Engineer: The target is a SLAP domain-containing protein from Bacillales: MQKLQYEPAWDKAISAQDRLLIEQVFQQTKEQDKRISCCLIRTAINHKQQKLIITLIHNRTDQQLKFRNTEISIITETEKITQNFTIDALQIPPFCSMPWTFIFDESIDFQFTEIKQIDIEI

The starting design is a 67-residue minibinder: NKFEELFDKYADKAKKYADEGDKKKLKKLIKESDEELDKLIAESEDVDEAMVEAIKNVLGLFESNVN

This is the structural model for those sequences.
């Protein structure tokens, strides 16, 4: 039914600990009504001060999911932060879930503990 | 291509350091990898954009392990 998959570079590089964490998130979130959903796994700030949002993306449709100028929204208690992404490296097969890191511009200031929801506008 | 070679050069080390919990070495490797990637992009006329995106994404995953 729904399957967990990794983009090839992720599959090669992911640590054992992160693989277990993502498998756990997948099992907890794979069965939901929403056709396309995005789950938060972890947040960080890189050495360039960019906000990193590590996610698991569920494609519960019978169509391949591609990211072409696709709006990603981070919804917090107080605001909605939006950035468009084109991701040539990521194509999510029908009924597959894949993790991905969304890298937001350094100018965007939001609090990681306040994230309530991540939306993908397809 | 050179972008694939760059990824191959760093991926095994990054996974090893992450598995060992060696945050100091991983942090240094992430910075070195990112700098080399930026240099390769600037020098190249034909950038493998999908590979660059994949490398940046995996670097982000590693950053989340050290930060």
């Amino acid at each position: 039914m729904q399957k967990l998959q990794y983009e090839p570079a992720w599959d090669k590089a992911i640590s054992a600990q992160d693989r277990l964490l993502i498998e756990q998130v997948f099992q907890q979130t794979k069965e939901q009504d929403k056709r396309i959903s995005c789950c938060l796994i972890r947040t960080a700030i890189n050495h360039k001060q960019q906000k990193l949002i590590i996610t698991l993306i569920h494609n519960r449709t019978d169509q391949q999911l591609k990211f072409r100028n696709t709006e990603i929204s981070i919804i917090t208690e107080t605001e909605k932060i939006t950035q468009n992404f084109t991701i040539d490296a990521l194509q999510i097969p029908p009924f597959c879930s894949m993790p991905w890191t969304f890298i937001f511009d350094e100018s965007i200031d939001f609090q990681f503990t306040e994230i309530k929801q991540i939306d993908i506008e397809i | 291509n050179k972008f694939e070679e760059l990824f191959d050069k760093y991926a095994d080390k990054a996974k090893k350091y992450a598995d060992e919990g060696d945050k100091k070495k991983l942090k240094k490797l992430i910075k070195e990898s990112d700098e080399e990637l930026d240099k390769l992009i600037a020098e190249s006329e034909d950038v493998d954009e999908a590979m660059v995106e994949a490398i940046k994404n995996v670097l982000g995953l590693f950053e989340s392990n050290v930060n």

How does it sit?

Analyst: Every structure and binding outcome here is computed, not measured. Binder helix 1 lies along the target's Ala9 to Ala16 stretch, and helix 2 meets target His47 and Lys48. Helix 3 makes the broadest contact, reaching target Trp10, Arg42, Asp88 and Trp100.

Engineer: Call the best design so far the parent. Would K56Y be a gain or a loss for binding?

Analyst: A predicted loss. On helix 3, lysine only grazes target Ile103, and tyrosine merely brushes that residue and Lys48. The ring seems to add little, while binder Ala50 loses contact with target Asp88.

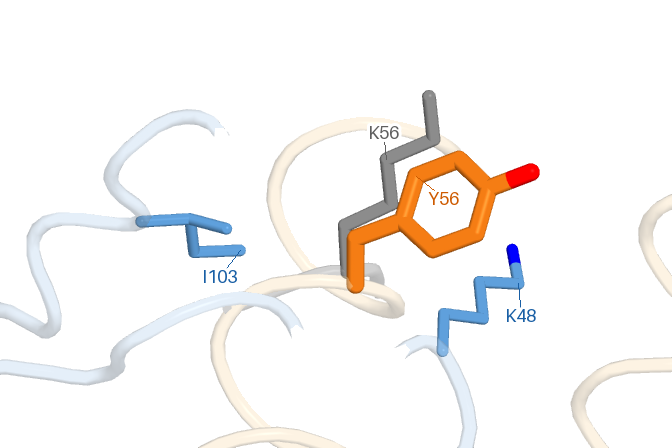
K56Y near target Lys48 and Ile103, with the old side chain gray, the new one orange and target residues blue. Throughout, dashed lines are the polar contacts of just the one model drawn; the text goes by what most predictions agree on, which may be fewer bonds.

Engineer: Do D19E and K31I make the association less stable?

Analyst: No, it is predicted to become more stable, and this design becomes the parent. On helix 1, the longer glutamate keeps aspartate's contacts with target Ser15 and Ala16 and adds a backbone hydrogen bond to Gln17. On helix 2, isoleucine rests against target His47, where lysine has no lasting contact. Either replacement could be responsible.

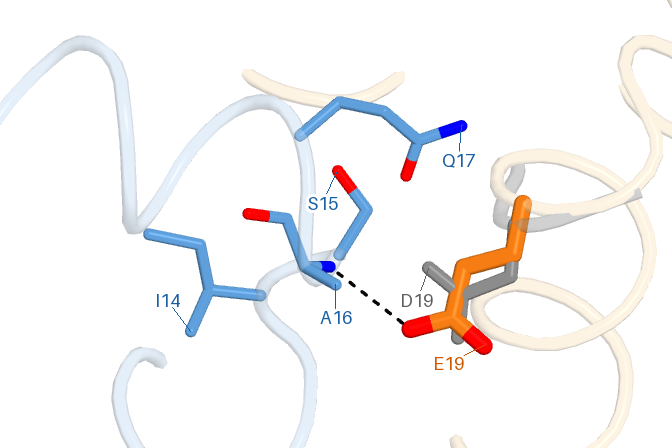
D19E beside target Ser15, Ala16 and Gln17.

Engineer: If the binder carried F62H, would binding get stronger?

Analyst: Yes, it is expected to, and F62H carries forward. Phenylalanine on helix 3 leans on target Ala13, whereas histidine hydrogen-bonds to that residue's backbone. A polar ring probably suits this backbone group better.

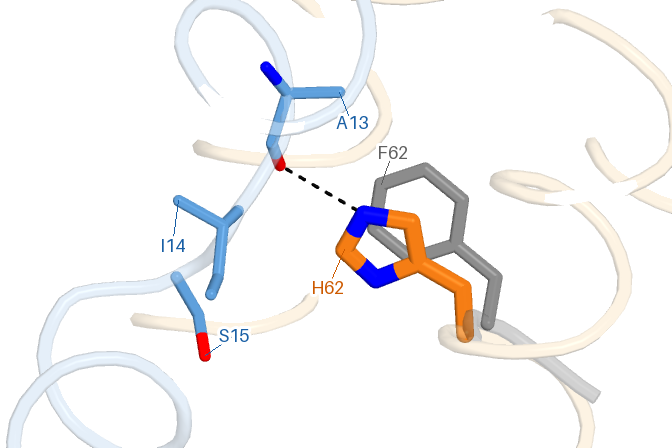
F62H beside target Ala13, Ile14 and Ser15.

Engineer: True or false: E53H with S64W makes a weaker binder.

Analyst: True, it is predicted to be far weaker. On helix 3, histidine lacks glutamate's hydrogen bond to the target's Ala89 backbone. Tryptophan reaches more of the target, including Asp18, Leu21 and Ile41, but gives up serine's hydrogen bond to Arg42. Those lost bonds may outweigh the added contact.

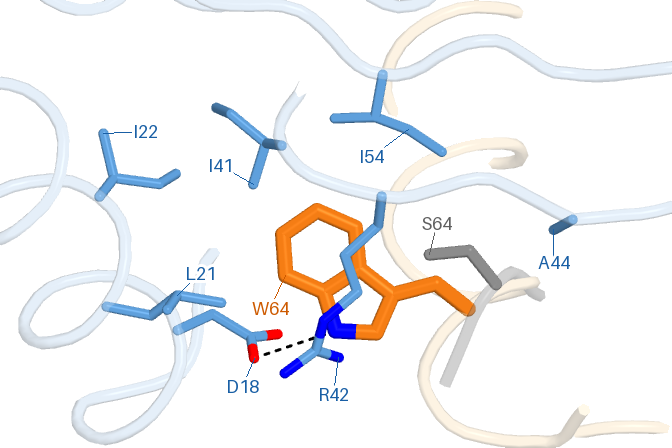
S64W among target Asp18, Leu21, Ile41, Arg42 and Ile54.

Engineer: In what direction, if any, would N57W and E63T move binding?

Analyst: Sharply downward, by prediction. On helix 3, tryptophan adds contact with target Pro99 but loses asparagine's hydrogen bond to Trp10. Threonine, shorter than glutamate, loses the hydrogen bonds to target His47. Either polar loss could explain the drop.

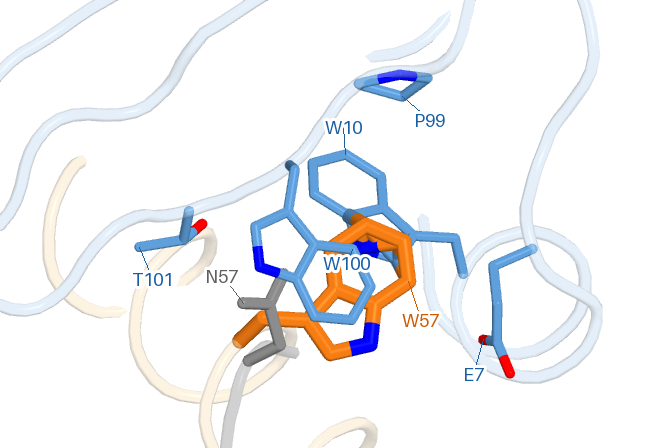
N57W near target Trp10, Pro99, Trp100 and Thr101.

Engineer: Say whether L61N with H62Y hurts or helps binding.

Analyst: It hurts modelled binding. Leucine on helix 3 nestles against target Trp10 and Ile14; asparagine trades the Ile14 contact for hydrogen bonds to target Asp18 and Arg42. Tyrosine keeps histidine's bond to target Ala13, so lost hydrophobic packing is a plausible cause, though neither replacement is isolated.

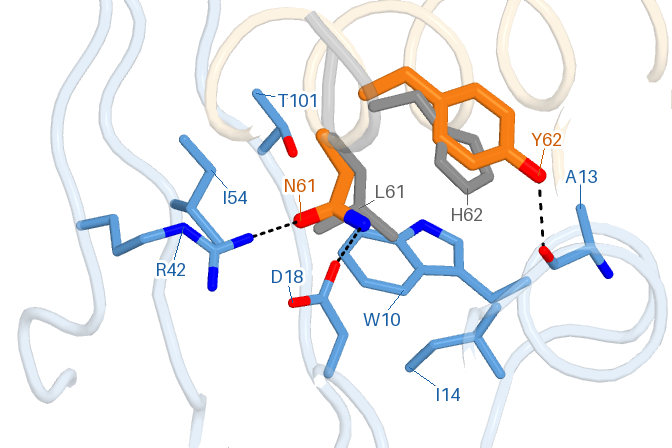
L61N and H62Y with target Trp10, Ala13, Ile14, Asp18 and Arg42.

Engineer: Would F7R with A50G be a gain or a loss?

Analyst: Neither one, as computed, so the parent stays. On helix 1, arginine keeps phenylalanine's contacts with target Ala9 and Lys12, drops Ala13, and brings positive charge near that lysine. Position 50 on helix 3 only skims target Ala89 either way.

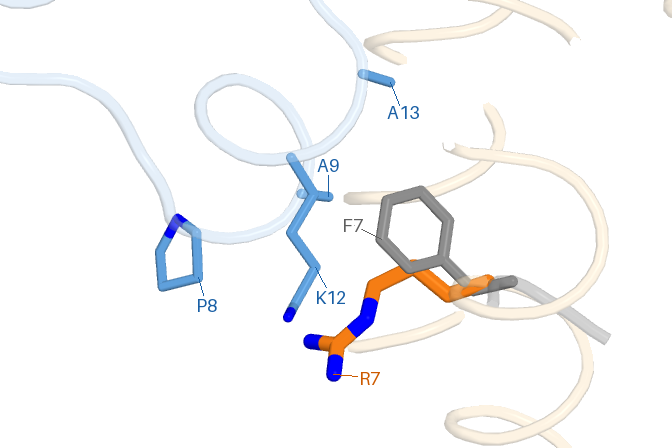
F7R beside target Ala9, Lys12 and Ala13.

Engineer: Do A11W and N57S make the association less stable?

Analyst: No, predicted stability rises, and both join the parent. On helix 1, tryptophan covers target Lys12 and Ala13 as alanine does, perhaps burying more surface. On helix 3, the smaller serine preserves asparagine's hydrogen bonds to target Trp10 and Thr101, and its own backbone also bonds to Thr101. The credit cannot be divided.

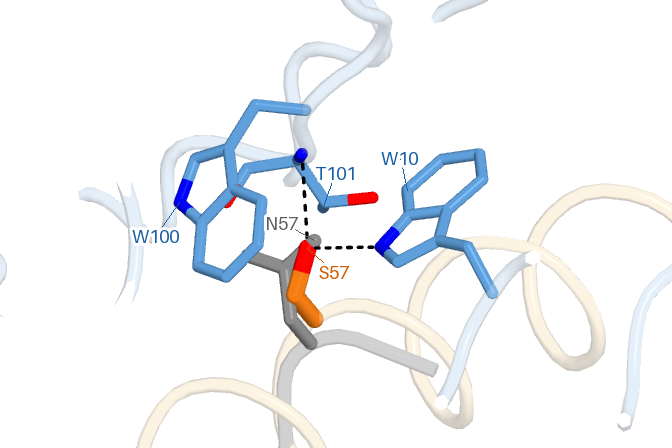
N57S beside target Trp10, Trp100 and Thr101.

Engineer: If the binder carried V58S and H62L, would binding get stronger?

Analyst: No, it is expected to weaken greatly. On helix 3, valine's contact with target Trp10 gives way to serine's with Ala13. Leucine's side chain cannot make histidine's hydrogen bond and only brushes target Ser15. The binder also shifts on the target, possibly because both holds go together.

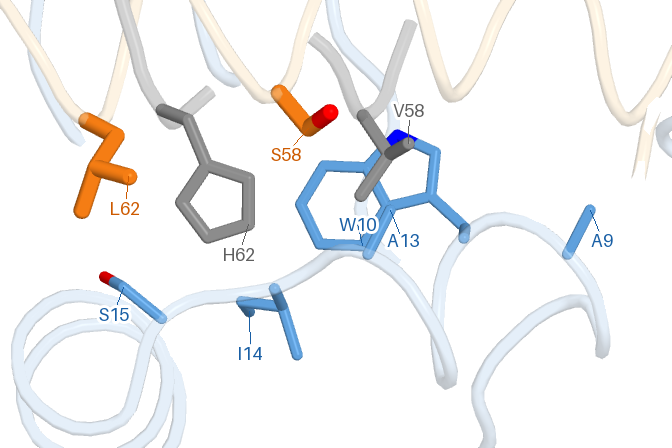
V58S and H62L near target Trp10, Ala13 and Ser15.

Engineer: True or false: E53L makes a weaker binder.

Analyst: True, much weaker in the prediction. Glutamate on helix 3 hydrogen-bonds to the backbone of target Asp88 and Ala89, while leucine leaves that loop for target Trp100. Those bonds appear to be worth more than any relief from separating two negative charges.

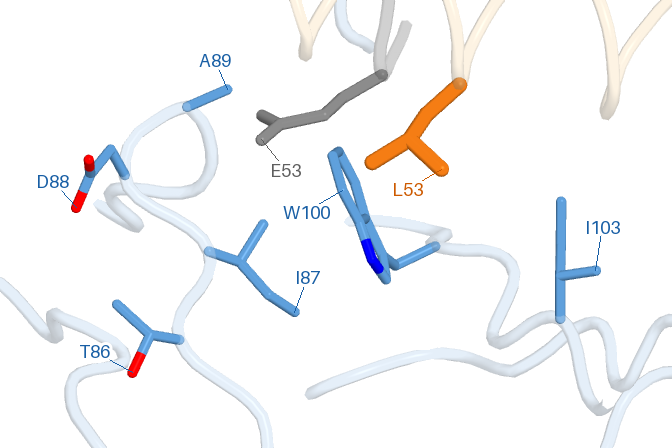
E53L near target Ile87, Asp88, Ala89 and Trp100.

Engineer: In what direction, if any, would K15R move binding?

Analyst: Predicted binding stays put, and so does the parent. Both side chains lie against target Ala13 from helix 1, and arginine also reaches Ile14. The charge is unchanged, and the extra contact apparently counts for little.

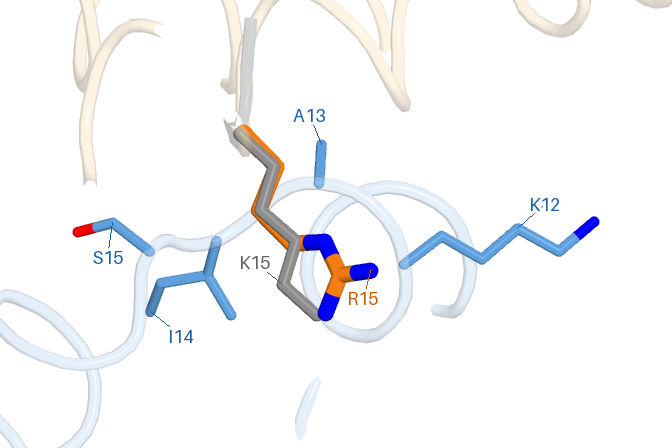
K15R beside target Ala13 and Ile14.

Engineer: Say whether A50W with S57N hurts or helps.

Analyst: It hurts computed binding. On helix 3, tryptophan keeps alanine's contacts with target Asp88 and Ala89, touches Gln91 and hydrogen-bonds to Glu7. Asparagine retains serine's hydrogen bonds. Binder Leu61 loses touch with target Asp18, but the contacts offer no clear explanation.

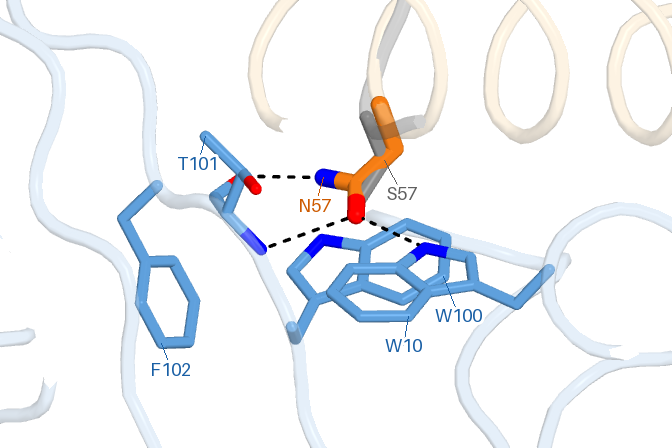
S57N beside target Trp10, Trp100 and Thr101.

Engineer: Would W11V with L61Y be a gain or a loss?

Analyst: Neither one is predicted, so the parent stands. Valine on helix 1 still meets target Lys12 and Ala13. Tyrosine on helix 3 keeps leucine's contacts, including target Trp10, Ile14 and Ile54, and adds a hydrogen bond to Asp18. Both sites may tolerate other hydrophobic shapes, or the effects may cancel.

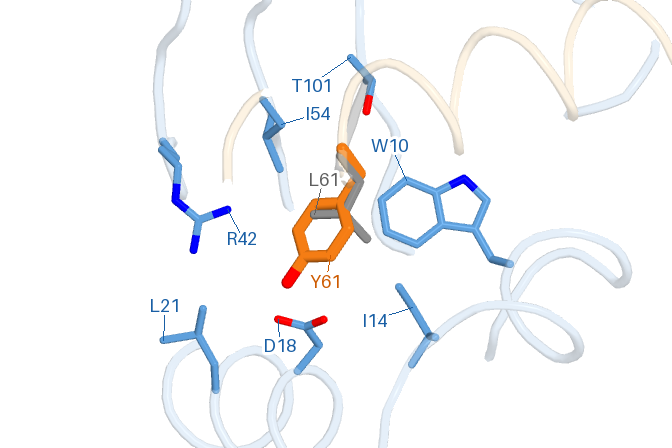
L61Y among target Trp10, Ile14, Asp18 and Ile54.

Engineer: Do K15N and E63R make the association less stable?

Analyst: Yes, far less stable as modelled. Asparagine on helix 1 loses lysine's contact with target Ala13. Arginine on helix 3 still touches target Asn46 but forfeits glutamate's hydrogen bonds to His47. The E63T design loses these too, suggesting that they matter, although both designs carry a second replacement.

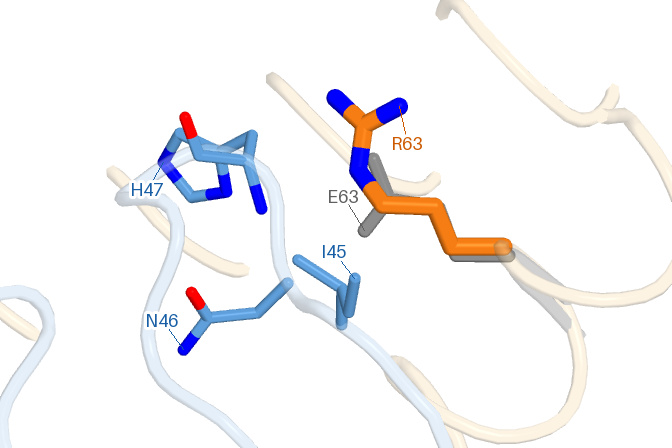
E63R near target Ile45, Asn46 and His47, with the old binder laid onto the new pose.

Engineer: If the binder carried F7L and A50Y, would binding get stronger?

Analyst: No, it is predicted to weaken instead. On helix 1, leucine retains target Ala9 but loses phenylalanine's contacts with Lys12 and Ala13. On helix 3, tyrosine meets target Asp88 and Ala89, just as alanine does. Reduced packing at the first site or bulk at the second could be the cost.

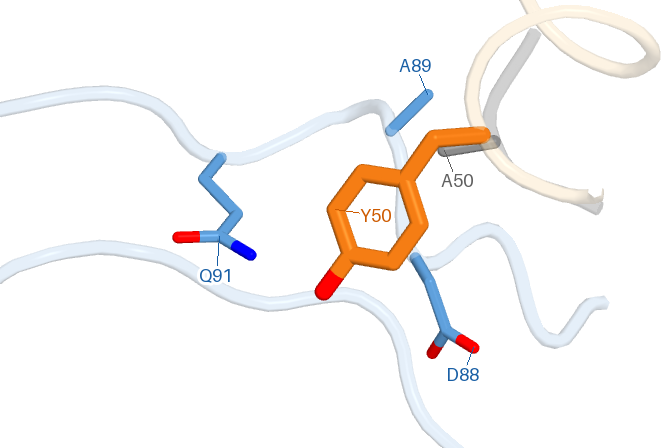
A50Y beside target Asp88, Ala89 and Gln91.

Engineer: True or false: K15F with H62M makes a weaker binder.

Analyst: True, according to the prediction. Lysine on helix 1 and histidine on helix 3 both engage target Ala13, whereas neither nonpolar replacement holds a steady contact. Binder Glu19 also loses its grip on target Ser15 through Gln17, so this whole edge seems to loosen.

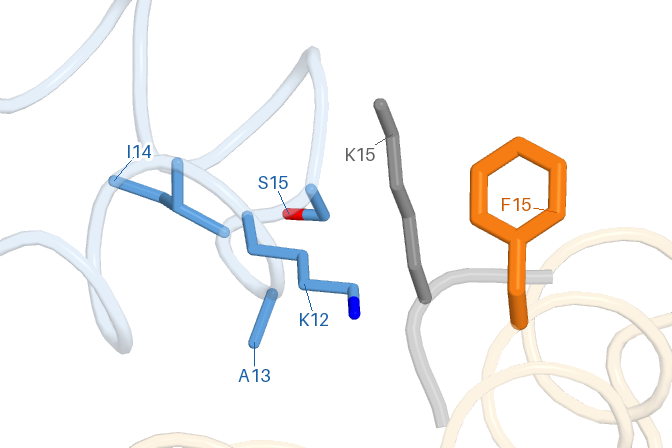
K15F near target Lys12, Ala13, Ile14 and Ser15.

Engineer: Which design is best overall?

Analyst: The one carrying A11W, D19E, K31I, N57S and F62H. It is predicted to bind far better than the start, with a confidently modelled interface: NKFEELFDKYWDKAKKYAEEGDKKKLKKLIIESDEELDKLIAESEDVDEAMVEAIKSVLGLHESNVN

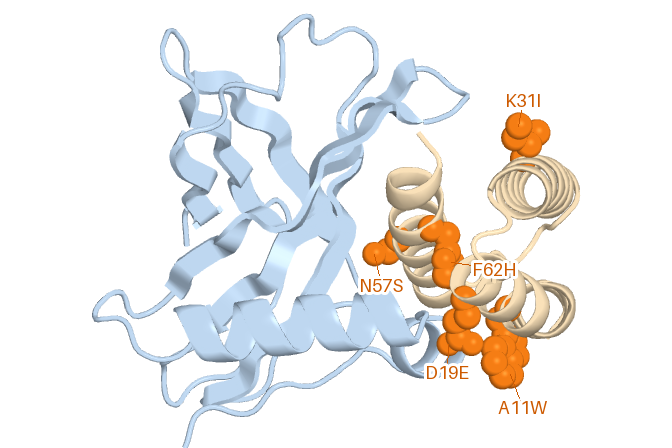
The final complex, with the target pale blue, the binder pale orange and side chains that differ from the start as orange spheres.

Engineer: What does this target want from a binder?

Analyst: The predictions favor well-placed hydrogen bonds along helix 3: Glu53 to the target's Asp88 and Ala89 backbone, a small polar Ser57 to target Trp10 and Thr101, His62 to the target's Ala13 backbone, Glu63 to target His47, and Ser64 to target Arg42. Single replacements support positions 53 and 62; the others rest on paired changes. Between these bonds, hydrophobic side chains at binder positions 58 and 61 cover target Trp10.

On helix 1, the favored design lays Phe7, Trp11 and a long basic residue at 15 against target Ala13, with Glu19 bonding to target Ala16 and Gln17. On helix 2, Ile31 meets target His47, while Asp34 and Asp38, never varied, form salt bridges with target Lys48.

The predictions disfavor nonpolar side chains at binder positions 53 and 62 and, less certainly, small polar ones at 58 and 61, large aromatics at 50, 57 and 64, and loss of the glutamate at 63.